The binder covers a patch near the N-terminus of a DUF4158 domain-containing protein from Actinomycetes: a short helix, the loop that follows it, and the sides of neighbouring helices. The surface mixes exposed hydrophobic side chains with acidic ones. All structures and binding effects described here come from computation, and none has been measured at the bench.

The target sequence is: MRQEWSPEELLANWTLVGGDWDLVANKSGTTRLGFSLLLKFFELEGRFPDVLEEVPPAAVEYVADLVKVPATDFTKYTLVGRTAEYHRKQIREALGFRPSTVADEKALAE

The starting design, a 79-residue minibinder, is: MNVDELLDNFRKAAEKHSESKEAKKEFAKAVKELMKFLKESGLSNEEVKEIFKEYMKEPKARKSRFYLEAFLNLYLRQQ

Predicted structure:
């Protein structure tokens, strides 16, 4: 994913809208921020990041402000482990609820 | 182009945003055009708030309402 994003591009691509807020409602701190960033990253790339540094710093700051969590909390998010596995499952289900969407996500993840 | 046309384009592009990579790019472009218009308009922050208040009344525009709120906050921060 490219690393430079204008404010207008951040708004268009990294804003939580509609049902996104339902998905984050029961999450707080590091997990709220980490989940939100994985959700929007997956929408854009059709895959999850391999390392936290793949998420653009401007996107971290933008989303952190939206969800009212310090941006530095993202450094505490762990991409490996049960919490991250659960978050990835939730995101796939939210975005790939239709059978064709699941196939598309698998193809894009390559 | 007037503010009503730019807001209509903004809302329309926001609805299509998830359909393709091109639609996401068009939405970012619509955001940029509305930002430029408002900065050059001479409208006060209060006048802009009133215009957006009118557009935020529509319950049918739930998705675009999130984007309008995000846009207004972004615009006001840059003032």
């Amino acid at each position: 994913m490219r690393q430079e994003w204008s404010p207008e591009e951040l708004l268009a691509n990294w804003t939580l809208v509609g049902g996104d807020w339902d998905l984050v409602a029961n999450k707080s701190g590091t997990t709220r921020l980490g989940f939100s960033l994985l959700l929007k990253f997956f929408e854009l790339e059709g895959r999850f990041p391999d390392v936290l540094e793949e998420v653009p710093p401007a996107a971290v700051e933008y989303v952190a402000d939206l969800v009212k969590v310090p941006a530095t909390d993202f450094t505490k998010y762990t991409l490996v482990g049960r919490t991250a596995e659960y978050h990835r499952k939730q995101i796939r289900e939210a975005l790939g609820f239709r059978p064709s969407t699941v196939a598309d996500e698998k193809a894009l993840a390559e | 182009m007037n503010v009503d046309e730019l807001l209509d384009n903004f809302r329309k592009a926001a609805e299509k945003h998830s359909e393709s990579k091109e639609a996401k790019k068009e939405f970012a472009k619509a955001v940029k055009e509305l930002m430029k218009f408002l900065k050059e308009s001479g409208l006060s922050n209060e006048e802009v708030k009133e215009i957006f208040k009118e557009y935020m009344k529509e319950p049918k525009a739930r998705k675009s309402r999130f984007y309008l709120e995000a846009f207004l906050n972004l615009y006001l921060r840059q003032q």

At the outset, the binder's helix 2 lies against target Glu8, Glu9, Leu11 and Ala12. Its helix 4 also touches Leu11, and reaches target Pro7, Asp65 and the stretch from Thr15 to Trp21. Every change is made in the binder, and each mutant is built from and compared with the incumbent, the best design up to that point.

His17Leu + Val31Ser + Lys32Asp is predicted to be deleterious. Binder position 31 loses target Leu11 when it becomes serine, and Asp32 puts a negative charge beside target Glu8, where lysine had packed. Leu17, like the histidine, only grazes target Ala12. The binder shifts, plausibly through lost packing and charge repulsion together.

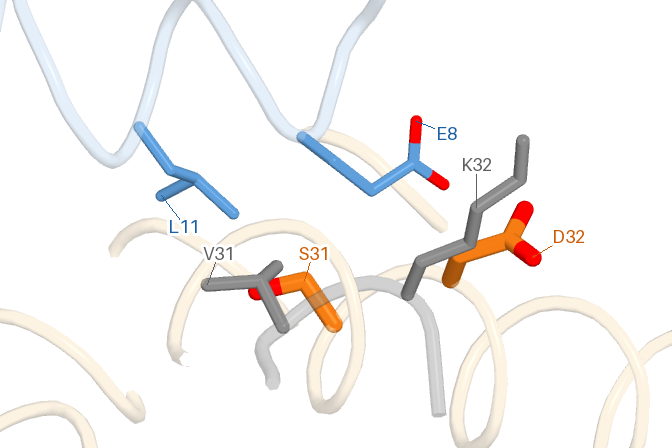
Val31Ser and Lys32Asp beside target Glu8 and Leu11, with old side chains gray, new ones orange and target residues blue. Each close-up shows one of several predicted models, with close polar atoms joined by dashes; a bond that most other predictions lack is treated as absent in the text.

With Met35Phe + Lys63Arg, computed binding goes down. Phe35 rests on target Pro7 and Glu8, where methionine only brushed Glu8, and binder position 63 makes no lasting contact either way. Meanwhile binder Phe66 leaves target Val17 and Gly18, and binder Ala70 leaves Leu11, so the local gain may come at the expense of helix 4.

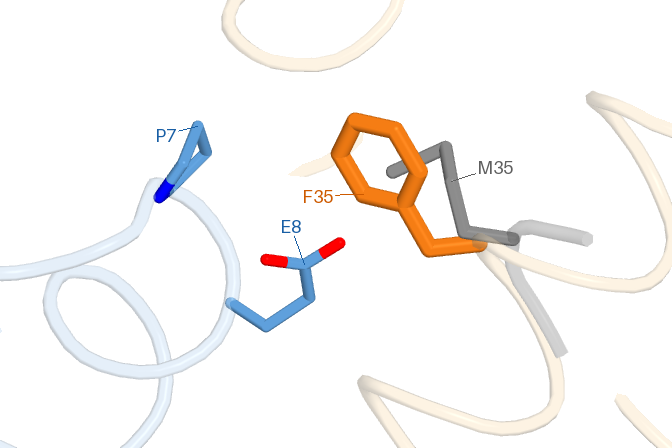
Met35Phe with target Pro7 and Glu8.

Met35Lys alone is predicted to be neutral. The lysine forms a salt bridge with target Glu8, but binder Ala70 and Leu74 lose target Leu11 and Pro7, respectively. An exposed ion pair competes with water, which may be why it buys so little.

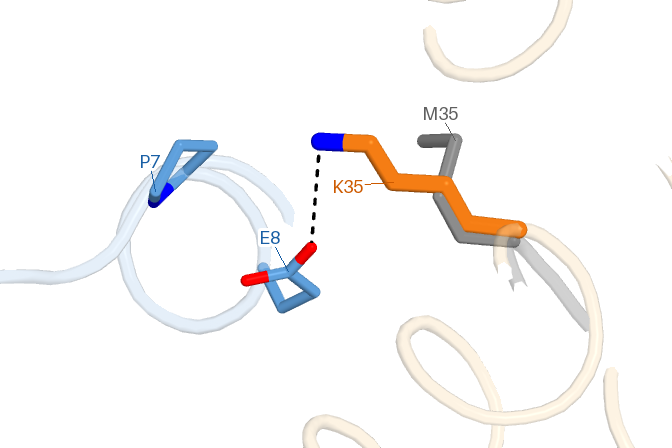
Met35Lys with target Pro7 and Glu8.

For Phe66Ile + Phe71Leu, the predicted effect is negative. Binder Phe66 lay against target Val17, Gly18 and Trp21, whereas isoleucine merely skims that region. Leu71 keeps the contact with target Leu11, though with a smaller side chain. Either loss of surface could be responsible.

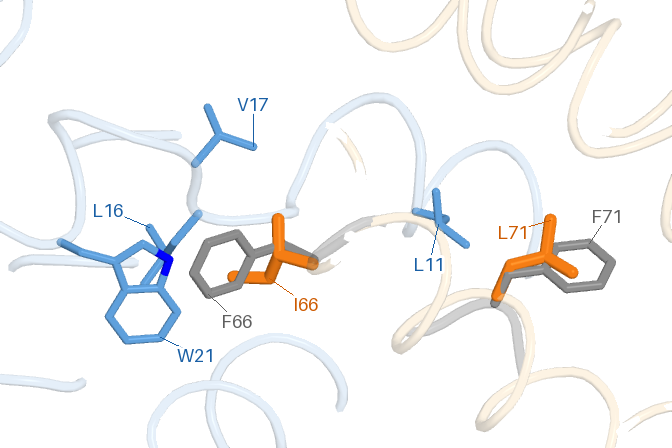
Phe66Ile and Phe71Leu with target Leu11, Leu16, Val17 and Trp21, the old binder laid onto the new pose.

Lys24Leu + Lys32Met sends computed binding sharply down, and the binder can no longer be placed reliably. Binder Lys24 had been just within reach of target Asn13, Glu43 and Leu44, and Lys32 lay on Glu8. Removing positive charge next to an acidic surface is a possible cause, but there are no trustworthy new contacts to test that against.

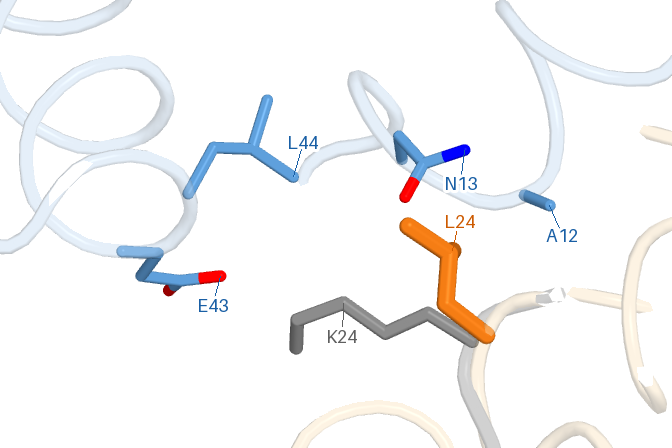
Lys24Leu near target Ala12, Asn13, Glu43 and Leu44, the mutant laid onto the incumbent's pose.

His17Phe + Val31His is predicted to be strongly deleterious and leaves the binding mode uncertain. Binder His17 made only a glancing contact with target Ala12, but Val31 sat against Glu8 and Leu11. A larger, polar ring may fit poorly there, although the phenylalanine could also be at fault.

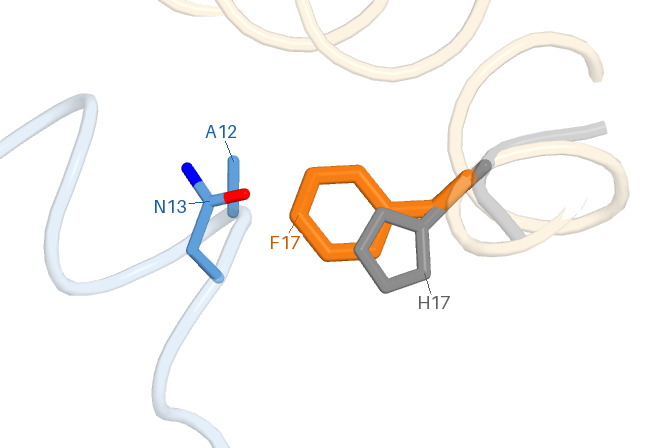
His17Phe near target Ala12 and Asn13, the mutant laid onto the incumbent's pose.

Computed binding falls with Leu74Val + Gln78Trp. Val74 retains target Pro7 and Leu11 and adds Tyr62, while Trp78 covers target Leu10, Glu61 and Tyr62, much more than glutamine reached. However, the binder moves, pulling its Phe66 off target Val17 and Gly18 and its Ala70 off Leu11. Extra packing at one end of helix 4 seems to unseat the other.

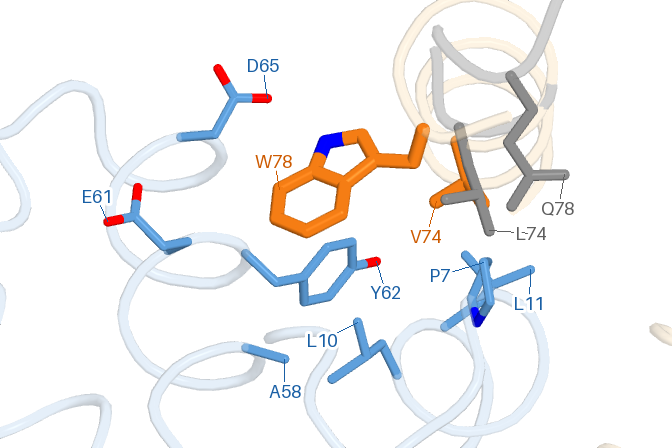
Gln78Trp and Leu74Val with target Pro7, Leu10, Leu11, Glu61, Tyr62 and Asp65, the old binder laid onto the new pose.

Phe66Asp + Arg77Lys is predicted to be beneficial and becomes the incumbent. Binder Asp66 gives up the ring's packing on target Gly18 and Trp21, but stays against Val17 and hydrogen-bonds to the Gly18 backbone. Lys77 preserves the arginine's salt bridge to target Asp65. A carboxylate suits an exposed backbone amide, making the aspartate the likelier contributor, though neither change is tested alone.

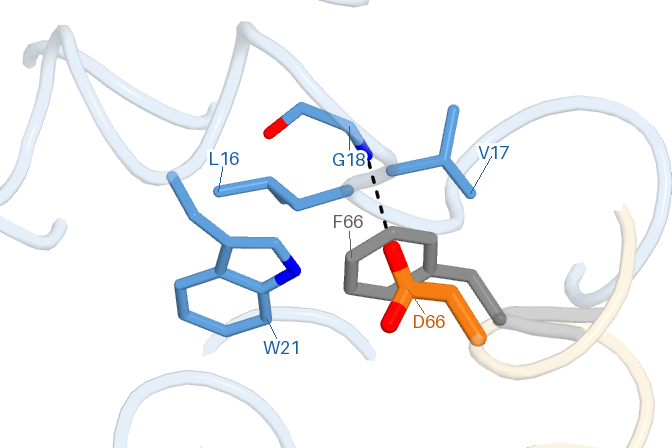
Phe66Asp with target Leu16, Val17, Gly18 and Trp21.

The predicted effect of Asp66Arg + Phe71Asn is strongly negative, with no dependable placement of the binder. Arginine cannot accept the hydrogen bond from target Gly18, and asparagine replaces a ring that packed on target Leu11 with a small polar group. Either could undermine the hold of helix 4.

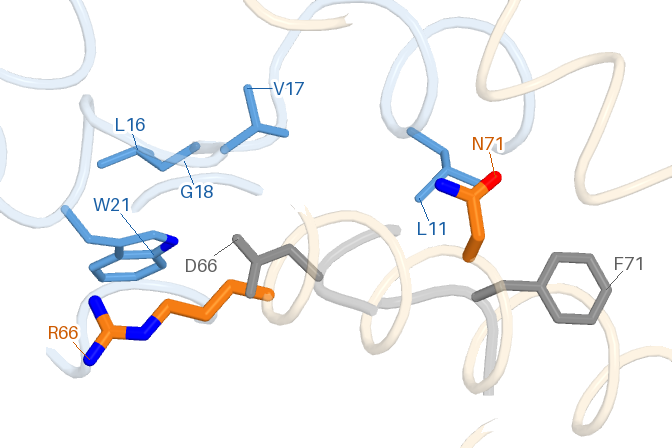
Asp66Arg and Phe71Asn with target Leu11, Leu16, Val17, Gly18 and Trp21.

Phe27Val + Ala70His + Leu74Tyr leaves computed binding about level, and the incumbent stays. Val27 keeps target Ala12 but loses Leu11, His70 trades Leu11 for target Thr15 and Leu66, and Tyr74 adds target Tyr62 to the leucine's contacts. The binder settles differently, and gains at the periphery may offset the thinner cover over Leu11.

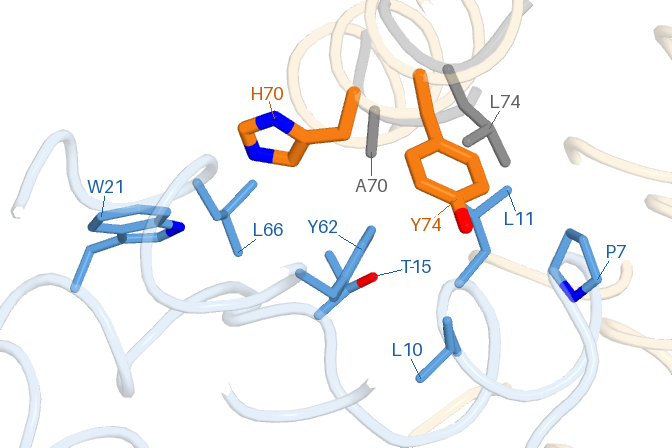
Ala70His and Leu74Tyr with target Pro7, Leu10, Leu11, Thr15, Trp21, Tyr62 and Leu66.

With Ala28Glu, computed binding goes up, and the change is kept. Glutamate still packs on target Glu9, despite their like charges, and is long enough to hydrogen-bond to target Asn13. Binder Lys24 also leaves target Leu44 for Ala12 and Asn13, hydrogen-bonding to the latter. These new contacts apparently outweigh the repulsion.

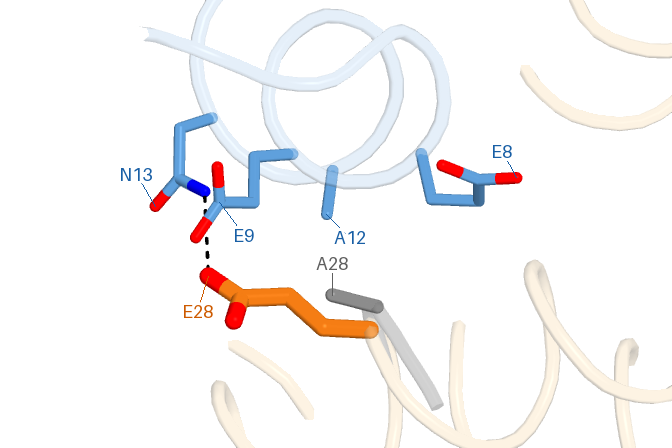
Ala28Glu with target Glu8, Glu9, Ala12 and Asn13.

Glu28Ser is predicted to be highly deleterious. Serine removes the charge conflict but scarcely reaches target Glu8, Glu9, Ala12 or Asn13, and binder Lys24 loses its hold on Ala12 and Asn13. This suggests that reach matters more here than avoiding a like charge.

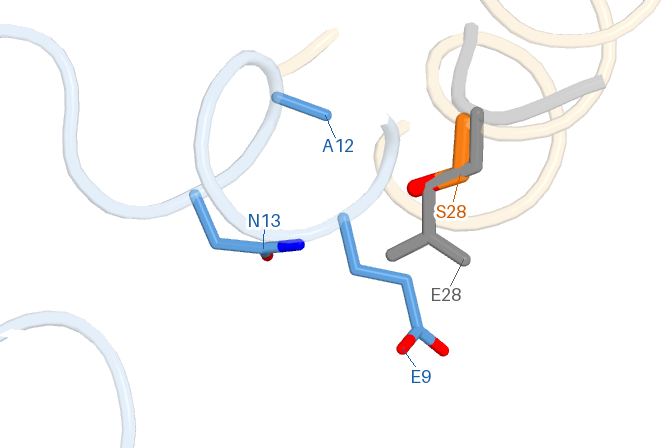
Glu28Ser with target Glu9, Ala12 and Asn13.

For Asn2Ser + Ala70Gly, the predicted effect is positive, and both changes are carried forward. Binder position 2 has no stable target contact, and Gly70 only grazes target Leu11, Tyr62 and Leu66, where alanine packed on Leu11. Binder His17 now hydrogen-bonds to the backbone of target Ala12, and binder Glu28 meets target Glu8, but the Glu28–Asn13 and Asp66–Gly18 hydrogen bonds disappear. Losing a methyl group may let the binder reseat, though the contacts do not clearly explain the gain.

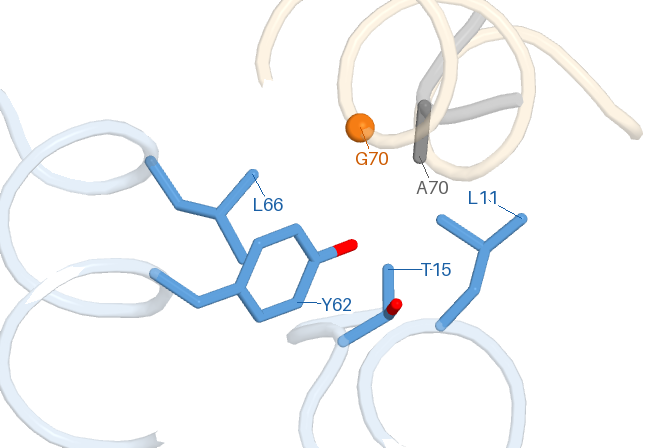
Ala70Gly with target Leu11, Thr15, Tyr62 and Leu66.

Glu28Lys + Asp66Ile + Lys77His is predicted to be neutral, so it is not adopted. Lys28 lies on target Glu8 as glutamate did, consistent with length counting for more than charge. Ile66 exchanges the aspartate's Val17 contact and its hydrogen bond to target Trp21 for packing on target Thr15, Trp21 and Leu66. His77 gives up the lysine's salt bridges to target Glu61 and Asp65. Gains and losses may be cancelling.

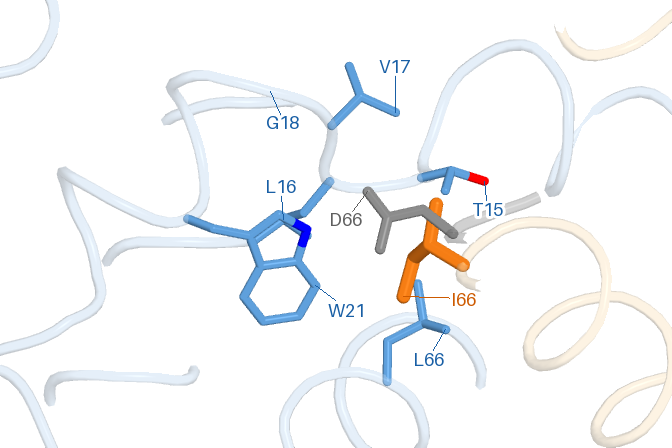
Asp66Ile with target Thr15, Leu16, Val17, Gly18, Trp21 and Leu66.

Computed binding rises with Lys32His + Tyr67Leu + Asn73Ile, which takes over as the incumbent. His32 hydrogen-bonds to target Glu8 in place of a salt bridge. Leu67 keeps the tyrosine's contacts with target Thr15 and Val17 and adds Leu11. Ile73 packs on target Tyr62, Asp65 and Leu66, a surface that asparagine hardly touched. Fuller hydrophobic cover is a reasonable explanation, but the credit belongs to the set.

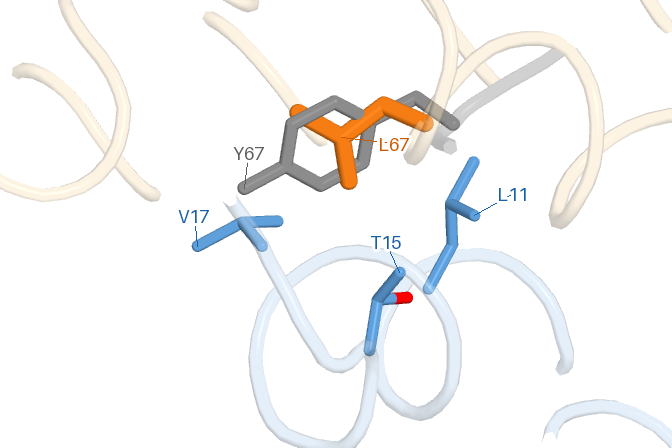
Tyr67Leu with target Leu11, Thr15 and Val17.

Asp66Phe + Gly70Lys has a large negative predicted effect. Binder Phe66 packs on target Thr15, Trp21 and Leu66 but cannot make the hydrogen bonds that aspartate now forms with Gly18 and Trp21. Lys70 presses against target Leu66, bringing bulk and charge to a hydrophobic spot. The binder shifts, its Phe10 leaving target Leu11 and its His17 and Lys24 leaving Ala12, perhaps because helix 4 no longer fits as before.

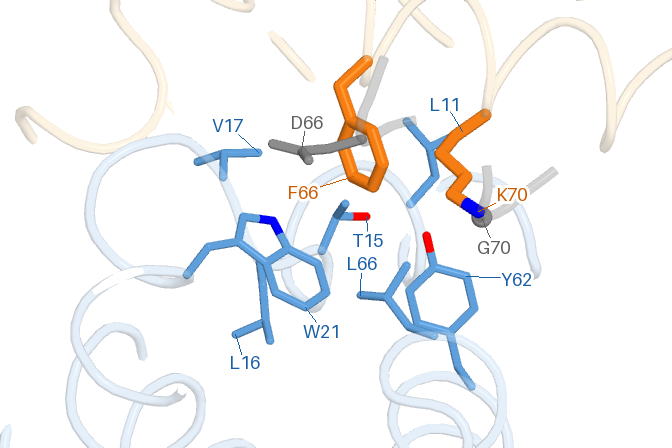
Asp66Phe and Gly70Lys with target Leu11, Thr15, Leu16, Val17, Trp21, Tyr62 and Leu66.

Met35Ile makes no appreciable difference to computed binding, and methionine stays. The contact simply moves from target Pro7 to Glu8, as might be expected of a tolerant position at the rim.

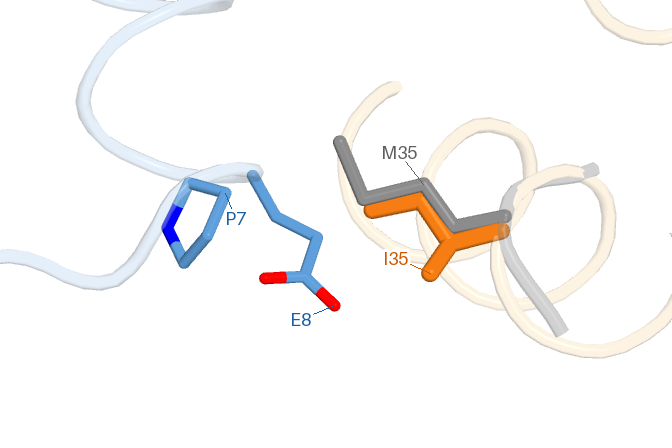
Met35Ile with target Pro7 and Glu8.

The best design overall therefore carries Asn2Ser + Ala28Glu + Lys32His + Phe66Asp + Tyr67Leu + Ala70Gly + Asn73Ile + Arg77Lys. It is predicted to bind far better than the starting design, with a confidently modelled interface.

Its sequence is: MSVDELLDNFRKAAEKHSESKEAKKEFEKAVHELMKFLKESGLSNEEVKEIFKEYMKEPKARKSRDLLEGFLILYLKQQ

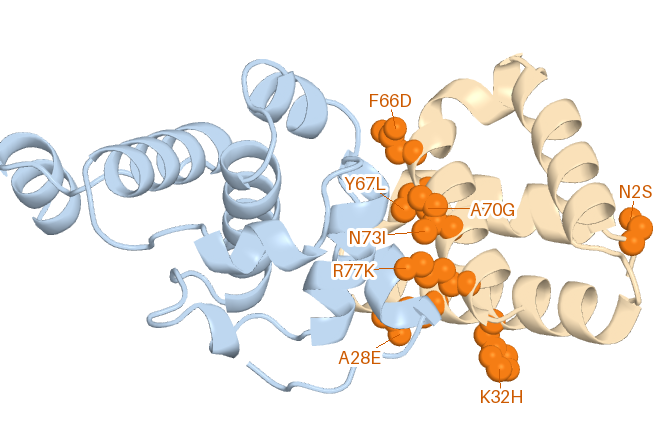
The final complex, with the target pale blue, the binder pale orange and side chains that differ from the start as orange spheres.

The predictions favor a hydrophobic collar around target Leu11, supplied by binder Phe10, Phe27, Val31, Leu67, Phe71 and Leu74, and extended by Ile73 onto target Tyr62 and Leu66. Around it they favor long side chains at binder positions 24 and 28, with Lys24 reaching target Asn13, and a hydrogen-bonding partner for target Glu8 at position 32. On helix 4, the preferred combination has Asp66 accepting hydrogen bonds from target Gly18 and Trp21, glycine at 70, and Lys77 pairing with target Asp65. Mutants with isoleucine at 66 or histidine at 70 and 77 can break even, and position 35 accepts lysine or isoleucine.

The clearest thing to avoid is serine at binder position 28. The other warnings come from combined changes and are less certain: polar residues at 31 or 71, aspartate at 32, arginine at 66, lysine at 70, replacing both Lys24 and Lys32 with hydrophobic residues, and large rings at 35 or 78, whose extra contacts come with losses at target Leu11 and the Val17–Gly18 loop.